Binding this site on bis(5'-adenosyl)-triphosphatase poses a mixed chemical problem. A strand offers backbone hydrogen bonds, the neighbouring helices present greasy side chains, and charges of both signs line the rim. The binder, a 64-residue miniprotein, meets this surface mainly with a helix and its second strand.

Target sequence: MSFRFGQHLIKPSVVFLKTELSFALVNRKPVVPGHVLVCPLRPVERFRDLHPDEVADLFQVTQRVGTVVEKHFQGTSITFSMQDGPEAGQTVKHVHVHVLPRKAGDFPRNDNIYDELQKHDREEEDSPAFWRSEKEMAAEAEALRVYFQA

Starting binder: VDDDDDLRRILEQLEIVKDIMERFADSDGEGNRYDLKMTVKFFDSDDDDEAADFLLIIELRRIR

Computed backbone of the complex, before any changes:
Amino acid sequence: MSFRFGQHLIKPSVVFLKTELSFALVNRKPVVPGHVLVCPLRPVERFRDLHPDEVADLFQVTQRVGTVVEKHFQGTSITFSMQDGPEAGQTVKHVHVHVLPRKAGDFPRNDNIYDELQKHDREEEDSPAFWRSEKEMAAEAEALRVYFQA
Amino acid sequence: VDDDDDLRRILEQLEIVKDIMERFADSDGEGNRYDLKMTVKFFDSDDDDEAADFLLIIELRRIR
Repeated sequence: MSFRFGQHLIKPSVVFLKTELSFALVNRKPVVPGHVLVCPLRPVERFRDLHPDEVADLFQVTQRVGTVVEKHFQGTSITFSMQDGPEAGQTVKHVHVHVLPRKAGDFPRNDNIYDELQKHDREEEDSPAFWRSEKEMAAEAEALRVYFQA
Repeated sequence: VDDDDDLRRILEQLEIVKDIMERFADSDGEGNRYDLKMTVKFFDSDDDDEAADFLLIIELRRIR
């Protein structure tokens, strides 16, 4: 079964967690190692249009994912970021939370990471050479799935 | 009017997020605690028909 992220169909091979209301997937162009996404299953564009149970599930999944990527990628802190609307930098019209395990010195200033997220999304040069292969993405998803088995 | 209703919904839903993040930061169920910082930045909208855009940033730094 495929997942929908905006107008994109996402293969199950790159999804590492699914709940009743949300899913988590590895990133084709991560800005730091372990940069992953958490999305509601319903392709809702704006945060304000989520139902309260969708908001709760989304962020409960987000915090679970954050713990896992912090551990797996040996981070010392966790950043979650959500860009709601085009002025905030949203380019895919589907609510999503960026989950980033952080290490000391990965960016000189906190706002550098947000500039990188926006620059990454606005890289209109969609060259396949910059993208991780599906095989690399699937391998990362498989490794992350192990943390949610119990 | 509509902007006020949208802002109210955003703030109500952000309270759900805040509650979840505060509980997690206090105990992640595995003995870890985090310092939590939540930041919300709203952007001005020139279009009265458009809801306010915002950037949500949540930072968690492990204490132990």

All structures and binding effects described here come from computation, not from measurement. Mutations are always in the binder, and each variant is compared with the working design, the best so far.

## Variant 1

Q: What would you expect from R9E + I20M + D53E + F54I?

A: Expect roughly unchanged binding. Binder positions 9 and 53 give up their salt bridges to target D49 and R46, while the binder's I54 keeps the phenylalanine's contacts and its M20 adds a backbone hydrogen bond to target Q63. The bridges may be dispensable, or the gains may offset them. The starting binder remains the working design.

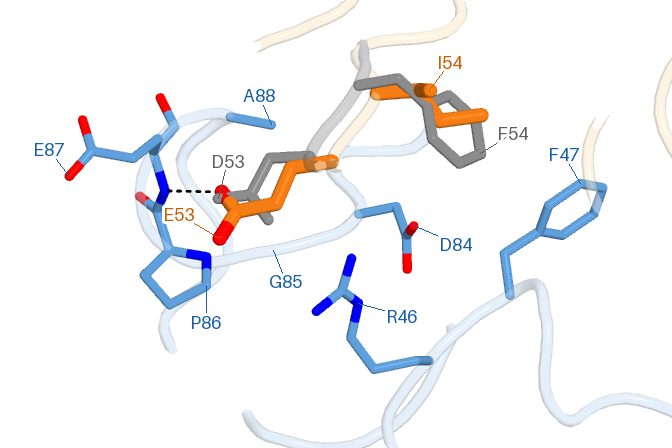
Binder mutations D53E and F54I near target R46, F47, D84 and E87, with old side chains gray, new ones orange and target residues blue. Here and below, any dashes link polar atoms that lie close in one sampled model; the discussion ignores those that don't recur across predictions.

## Variant 2

Q: In which direction does I10E + Q13I + F43Y + D53Y push predicted binding?

A: Downward. Binder I10 lay against target R48, whereas the glutamate sits near target D84, where like charges probably repel. Binder positions 13 and 53 also lose their hydrogen bonds to the backbone of target F47 and E87, and the salt bridge to target R46 goes. The variant is dropped.

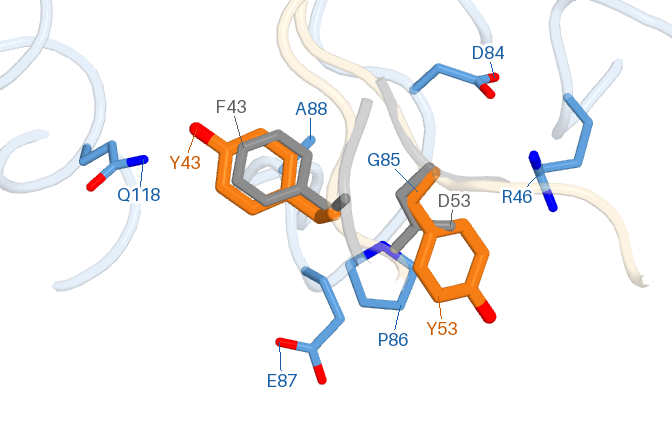
D53Y and F43Y beside target R46, D84 and E87.

## Variant 3

Q: Does predicted binding survive F24Y + A51F + L55F + R61S intact?

A: Yes, it stays about level. The binder's Y24 gains hydrogen bonds to target T67, and its F55 reaches target Y114. However, binder position 51 leaves target R48, and position 61 now only grazes target S77. Gains and losses may cancel, and nothing is carried forward.

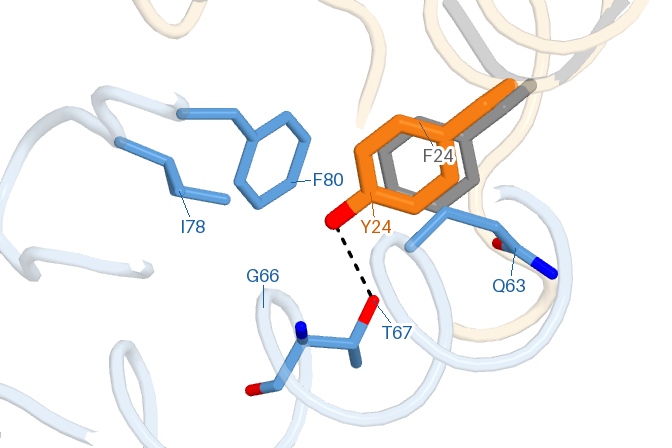
F24Y with target Q63, T67, I78 and F80.

## Variant 4

Q: Does M21L + F24S + D53K + F54N make a better or a worse binder?

A: A far worse one, by prediction. Binder F54 nestled against target F47 and M82, but asparagine keeps only the backbone pairing with target D84. Binder L21 loses the methionine's contacts with target F59 and F80. Binder K53 forms a salt bridge with target E87 but brings a positive charge near target R46. Lost hydrophobic packing is a likely cause, and the variant is discarded.

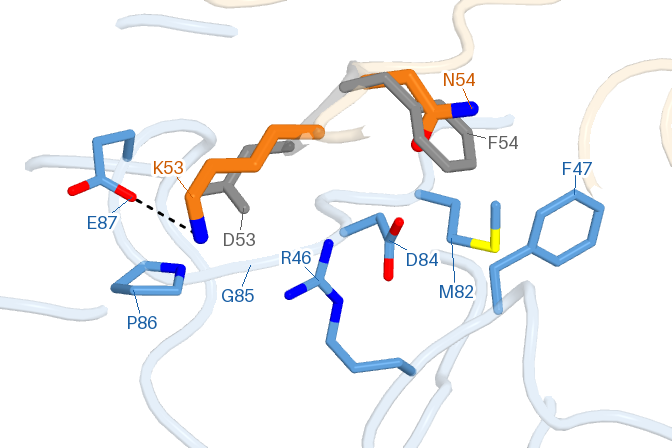
D53K and F54N among target R46, F47, M82 and E87.

## Variant 5

Q: Can L55V + I57Y + E59W + R62F out-bind the working design?

A: No, it is predicted to fall far short, and is set aside. Binder L55, I57 and R62 previously met target Q83, Y114 and E70, respectively. Crowding the second strand with aromatics may disturb its pairing, but the variant has no reliably modelled position, so contacts cannot explain the result.

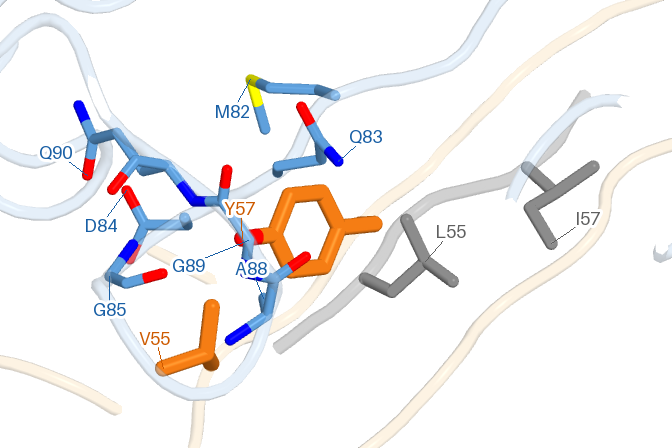
I57Y and L55V, superimposed on the earlier design's pose, near target M82, Q83 and D84.

## Variant 6

Q: What would you expect from I20Y + F43V + D53T + R61T?

A: Expect weaker binding, likely. Binder Y20 hydrogen-bonds to target Q63 but leaves target A56, and binder T53 loses both the salt bridge to target R46 and the hydrogen bond to target E87. Binder V17 also parts from target F47, hinting that the bulky tyrosine unsettles the helix. The working design stands.

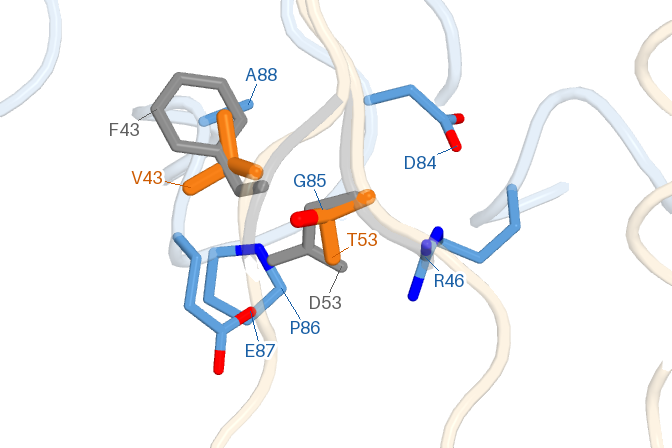
D53T and F43V near target R46, E87 and A88.

## Variant 7

Q: In which direction does A51V + D53S + F54I + I57T push predicted binding?

A: Nowhere much, so it is not adopted. Binder S53 gives up the salt bridge to target R46 but hydrogen-bonds to both the backbone and the side chain of target E87. The binder's I54 loses target M82 yet keeps target F47, and its T57 still touches target Y114. Smaller side chains seem tolerable when these contacts persist.

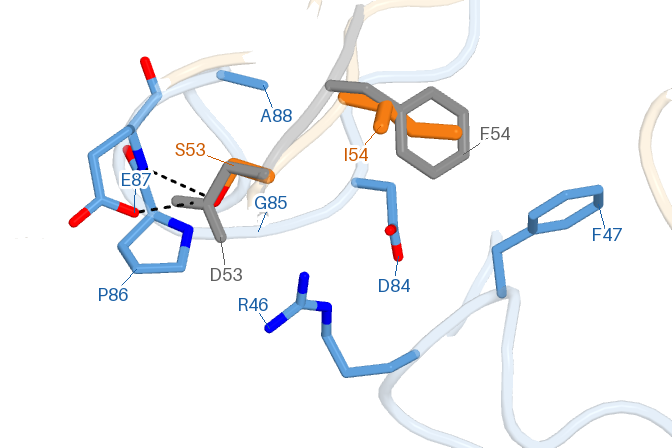
D53S and F54I beside target R46, F47, D84 and E87.

## Variant 8

Q: Does predicted binding survive D6S + Q13R + D26A + D53Q intact?

A: Yes, and it improves, making this the new working design. In the binder's helix, Q13 hydrogen-bonded to the backbone of target F47. Arginine instead reaches the backbone of target R48 and L50, plausibly because its long side chain can deliver donors to their carbonyls. Binder Q53 keeps the hydrogen bond to target E87, and binder position 26 stays off the interface. The salt bridges to target R46 and R48 disappear, but removing acids from a very acidic binder may help. No mutation can be credited alone.

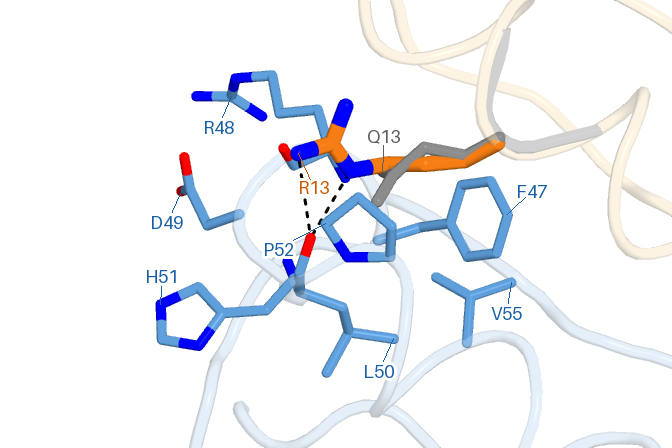
Q13R with target F47, R48, L50 and V55.

## Variant 9

Q: Does R13L + I20L + D44P + A51P make a better or a worse binder?

A: Neither; predicted binding stays comparable. Binder L13 cannot make arginine's side-chain hydrogen bonds, but it keeps the packing and adds target P52. Binder L20 exchanges contact with target F59 for a backbone hydrogen bond to target Q63, and binder P51 rests against target R48. Packing may be making up for lost polar contacts. The working design is retained.

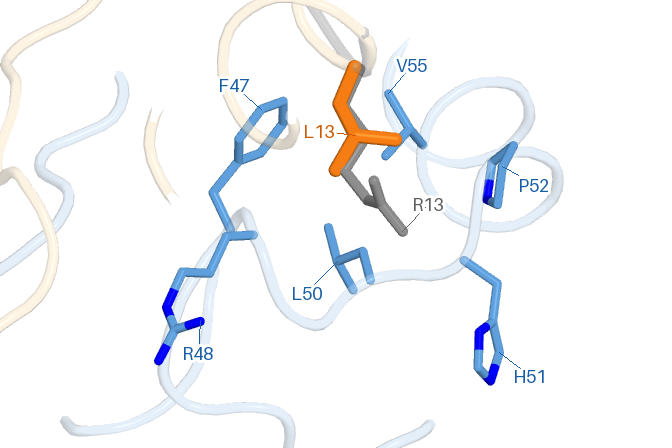
R13L against target F47, R48, P52 and V55.

## Variant 10

Q: Can R9N + M21L + L56F + L60F out-bind the working design?

A: No, it falls short in the prediction. Binder N9 loses arginine's salt bridge to target D49 and its hydrogen bond to target R48. Leucine at binder position 21 again misses target F59, perhaps for want of methionine's reach. Both new phenylalanines preserve the strand pairing, so any cost of their bulk is not evident from contacts. The variant is dropped.

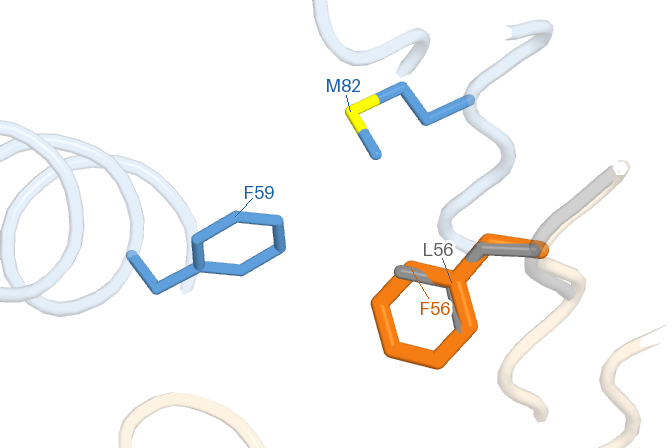
L56F next to target F59 and M82.

## Variant 11

Q: What would you expect from R9I + I10L + I58V + L60F?

A: Expect weaker binding, likely. Binder R9's polar links to target R48 and D49 vanish, position 10 shifts from target R48 to F47, and binder R13 lets go of target R48 too. The binder's V58 and F60 still pair with target F80 and I78. A looser hold around target R48 may be responsible. These mutations are not kept.

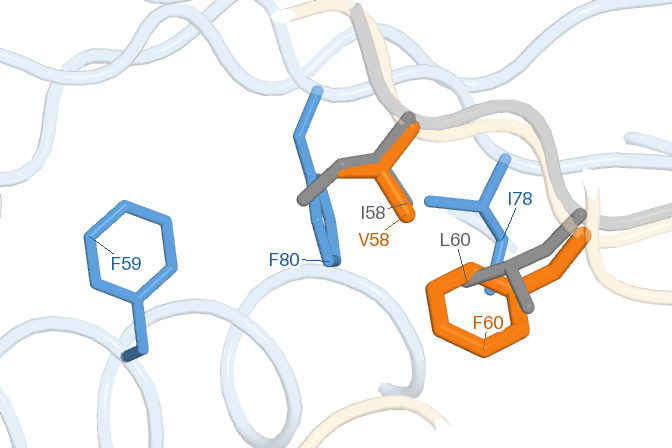
I58V and L60F facing target F59, I78 and F80.

## Variant 12

Q: In which direction does R13Q + I20L + A51P + Q53N push predicted binding?

A: Nowhere; it stays about where it was, and the working design is unchanged. Binder Q13 hydrogen-bonds to the backbone of target F47, R48 and L50, suggesting that a neutral donor can stand in for arginine. The binder's N53 keeps the hydrogen bond to target E87, and its P51 adds a backbone one to target R46.

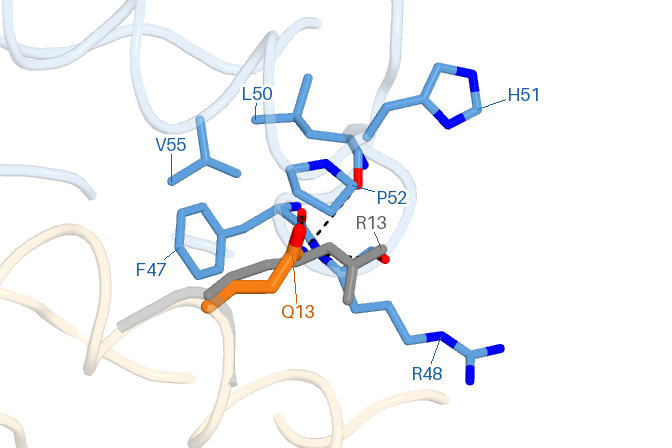
R13Q with target F47, R48 and L50.

## Variant 13

Q: Does predicted binding survive Y34P + L55R + I58V + E59I intact?

A: No, it weakens greatly, and the variant is discarded. Binder Y34 had hydrogen-bonded to target E70, while binder L55 and I58 lay against target Q83 and F80. Proline lacks a backbone NH and could disrupt the binder's first strand, but that is conjecture, since no trustworthy complex emerges to inspect.

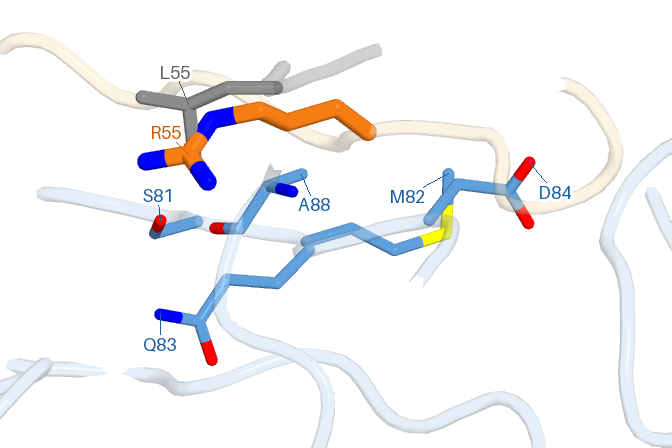
L55R, overlaid on the earlier design's pose, near target S81, Q83 and D84.

## Variant 14

Q: Does V1M + I20L + F24L + S27G make a better or a worse binder?

A: A better one, by prediction, and it becomes the working design. Binder L20 keeps isoleucine's contacts with target A56, F59 and Q60 and adds a backbone hydrogen bond to target Q63. The binder's L24 still touches target Q63, as its M21 now does, while positions 1 and 27 make no lasting contact. The helix may sit more snugly, but I20L also appeared in variants that tied, so it cannot simply take the credit.

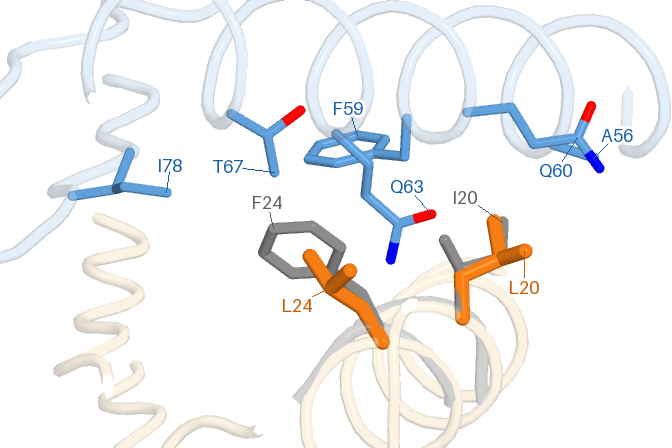
I20L and L24 replacing F24, along target A56, F59, Q60 and Q63.

## Variant 15

Q: Can R9D + M21S + I57W + R62Y out-bind the working design?

A: No, it is predicted to fall short, and is set aside. Binder W57 spreads beyond target Y114 to T79, S81, N110 and I113, and binder D9 bridges to target R48 instead of D49. But binder S21 abandons target F59 and F80, and binder Y62 loses the salt bridge to target E70. Those losses probably outweigh the wider footprint.

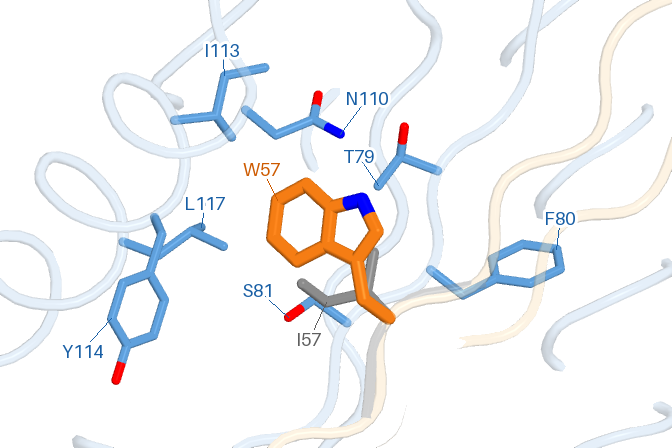
I57W among target T79, S81, N110, I113 and Y114.

## Variant 16

Q: What would you expect from R13A + F54I + R61E + R62F?

A: Expect weaker binding, likely. Binder A13 loses arginine's hydrogen bonds to target R48 and L50. Target E70 loses both its salt bridge from binder position 62 and its hydrogen bond from binder Y34. The binder's I54 and E61 keep their predecessors' contacts, so the polar losses are the likelier cause. The variant is not kept.

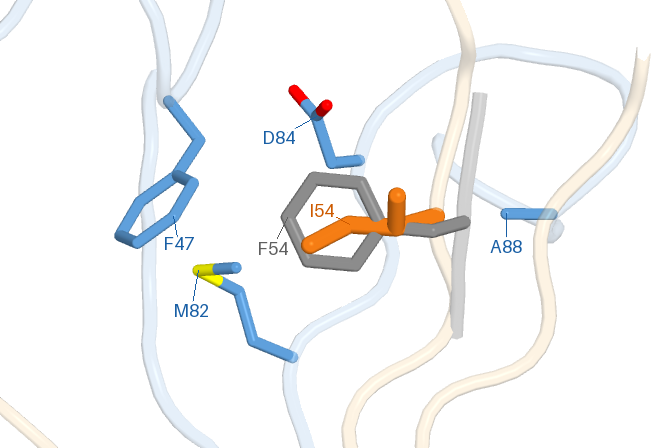
F54I with target F47, M82 and D84.

## What the target wants

The best design overall is variant 14, which carries V1M + D6S + Q13R + I20L + F24L + D26A + S27G + D53Q relative to the start and has a confidently predicted interface.

Final binder: MDDDDSLRRILERLEIVKDLMERLAAGDGEGNRYDLKMTVKFFDSDDDDEAAQFLLIIELRRIR

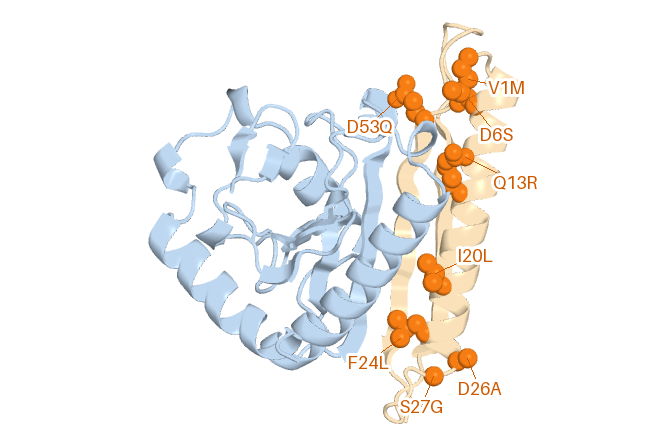
The whole final complex, with the target pale blue, the binder pale orange and side chains that differ from the start as orange spheres.

The predictions favor a binder strand whose positions 54, 56, 58 and 60 pair with the backbone of target D84, M82, F80 and I78. Their side chains should be hydrophobic, with phenylalanine or isoleucine at 54. Alongside, the binder's helix covers target F47, F59 and F80 with L14, V17, L20 and M21; every variant that replaced that methionine fared worse.

At the rim, the predictions favor binder R62 and Y34 facing target E70, and a residue at binder position 53 that hydrogen-bonds to the backbone of target E87, such as glutamine. Binder position 13 suits arginine, though glutamine and leucine appear workable. The salt bridges to target R46 and R48 seem optional.

Because mutations came in groups, the cautions are inferences. In the binder, the predictions argue against an acid at 10, lysine at 53, small polar residues at 21 or 54, aromatics at 60 or 62, proline at 34, and reworking positions 55 and 59 together with their strand neighbours.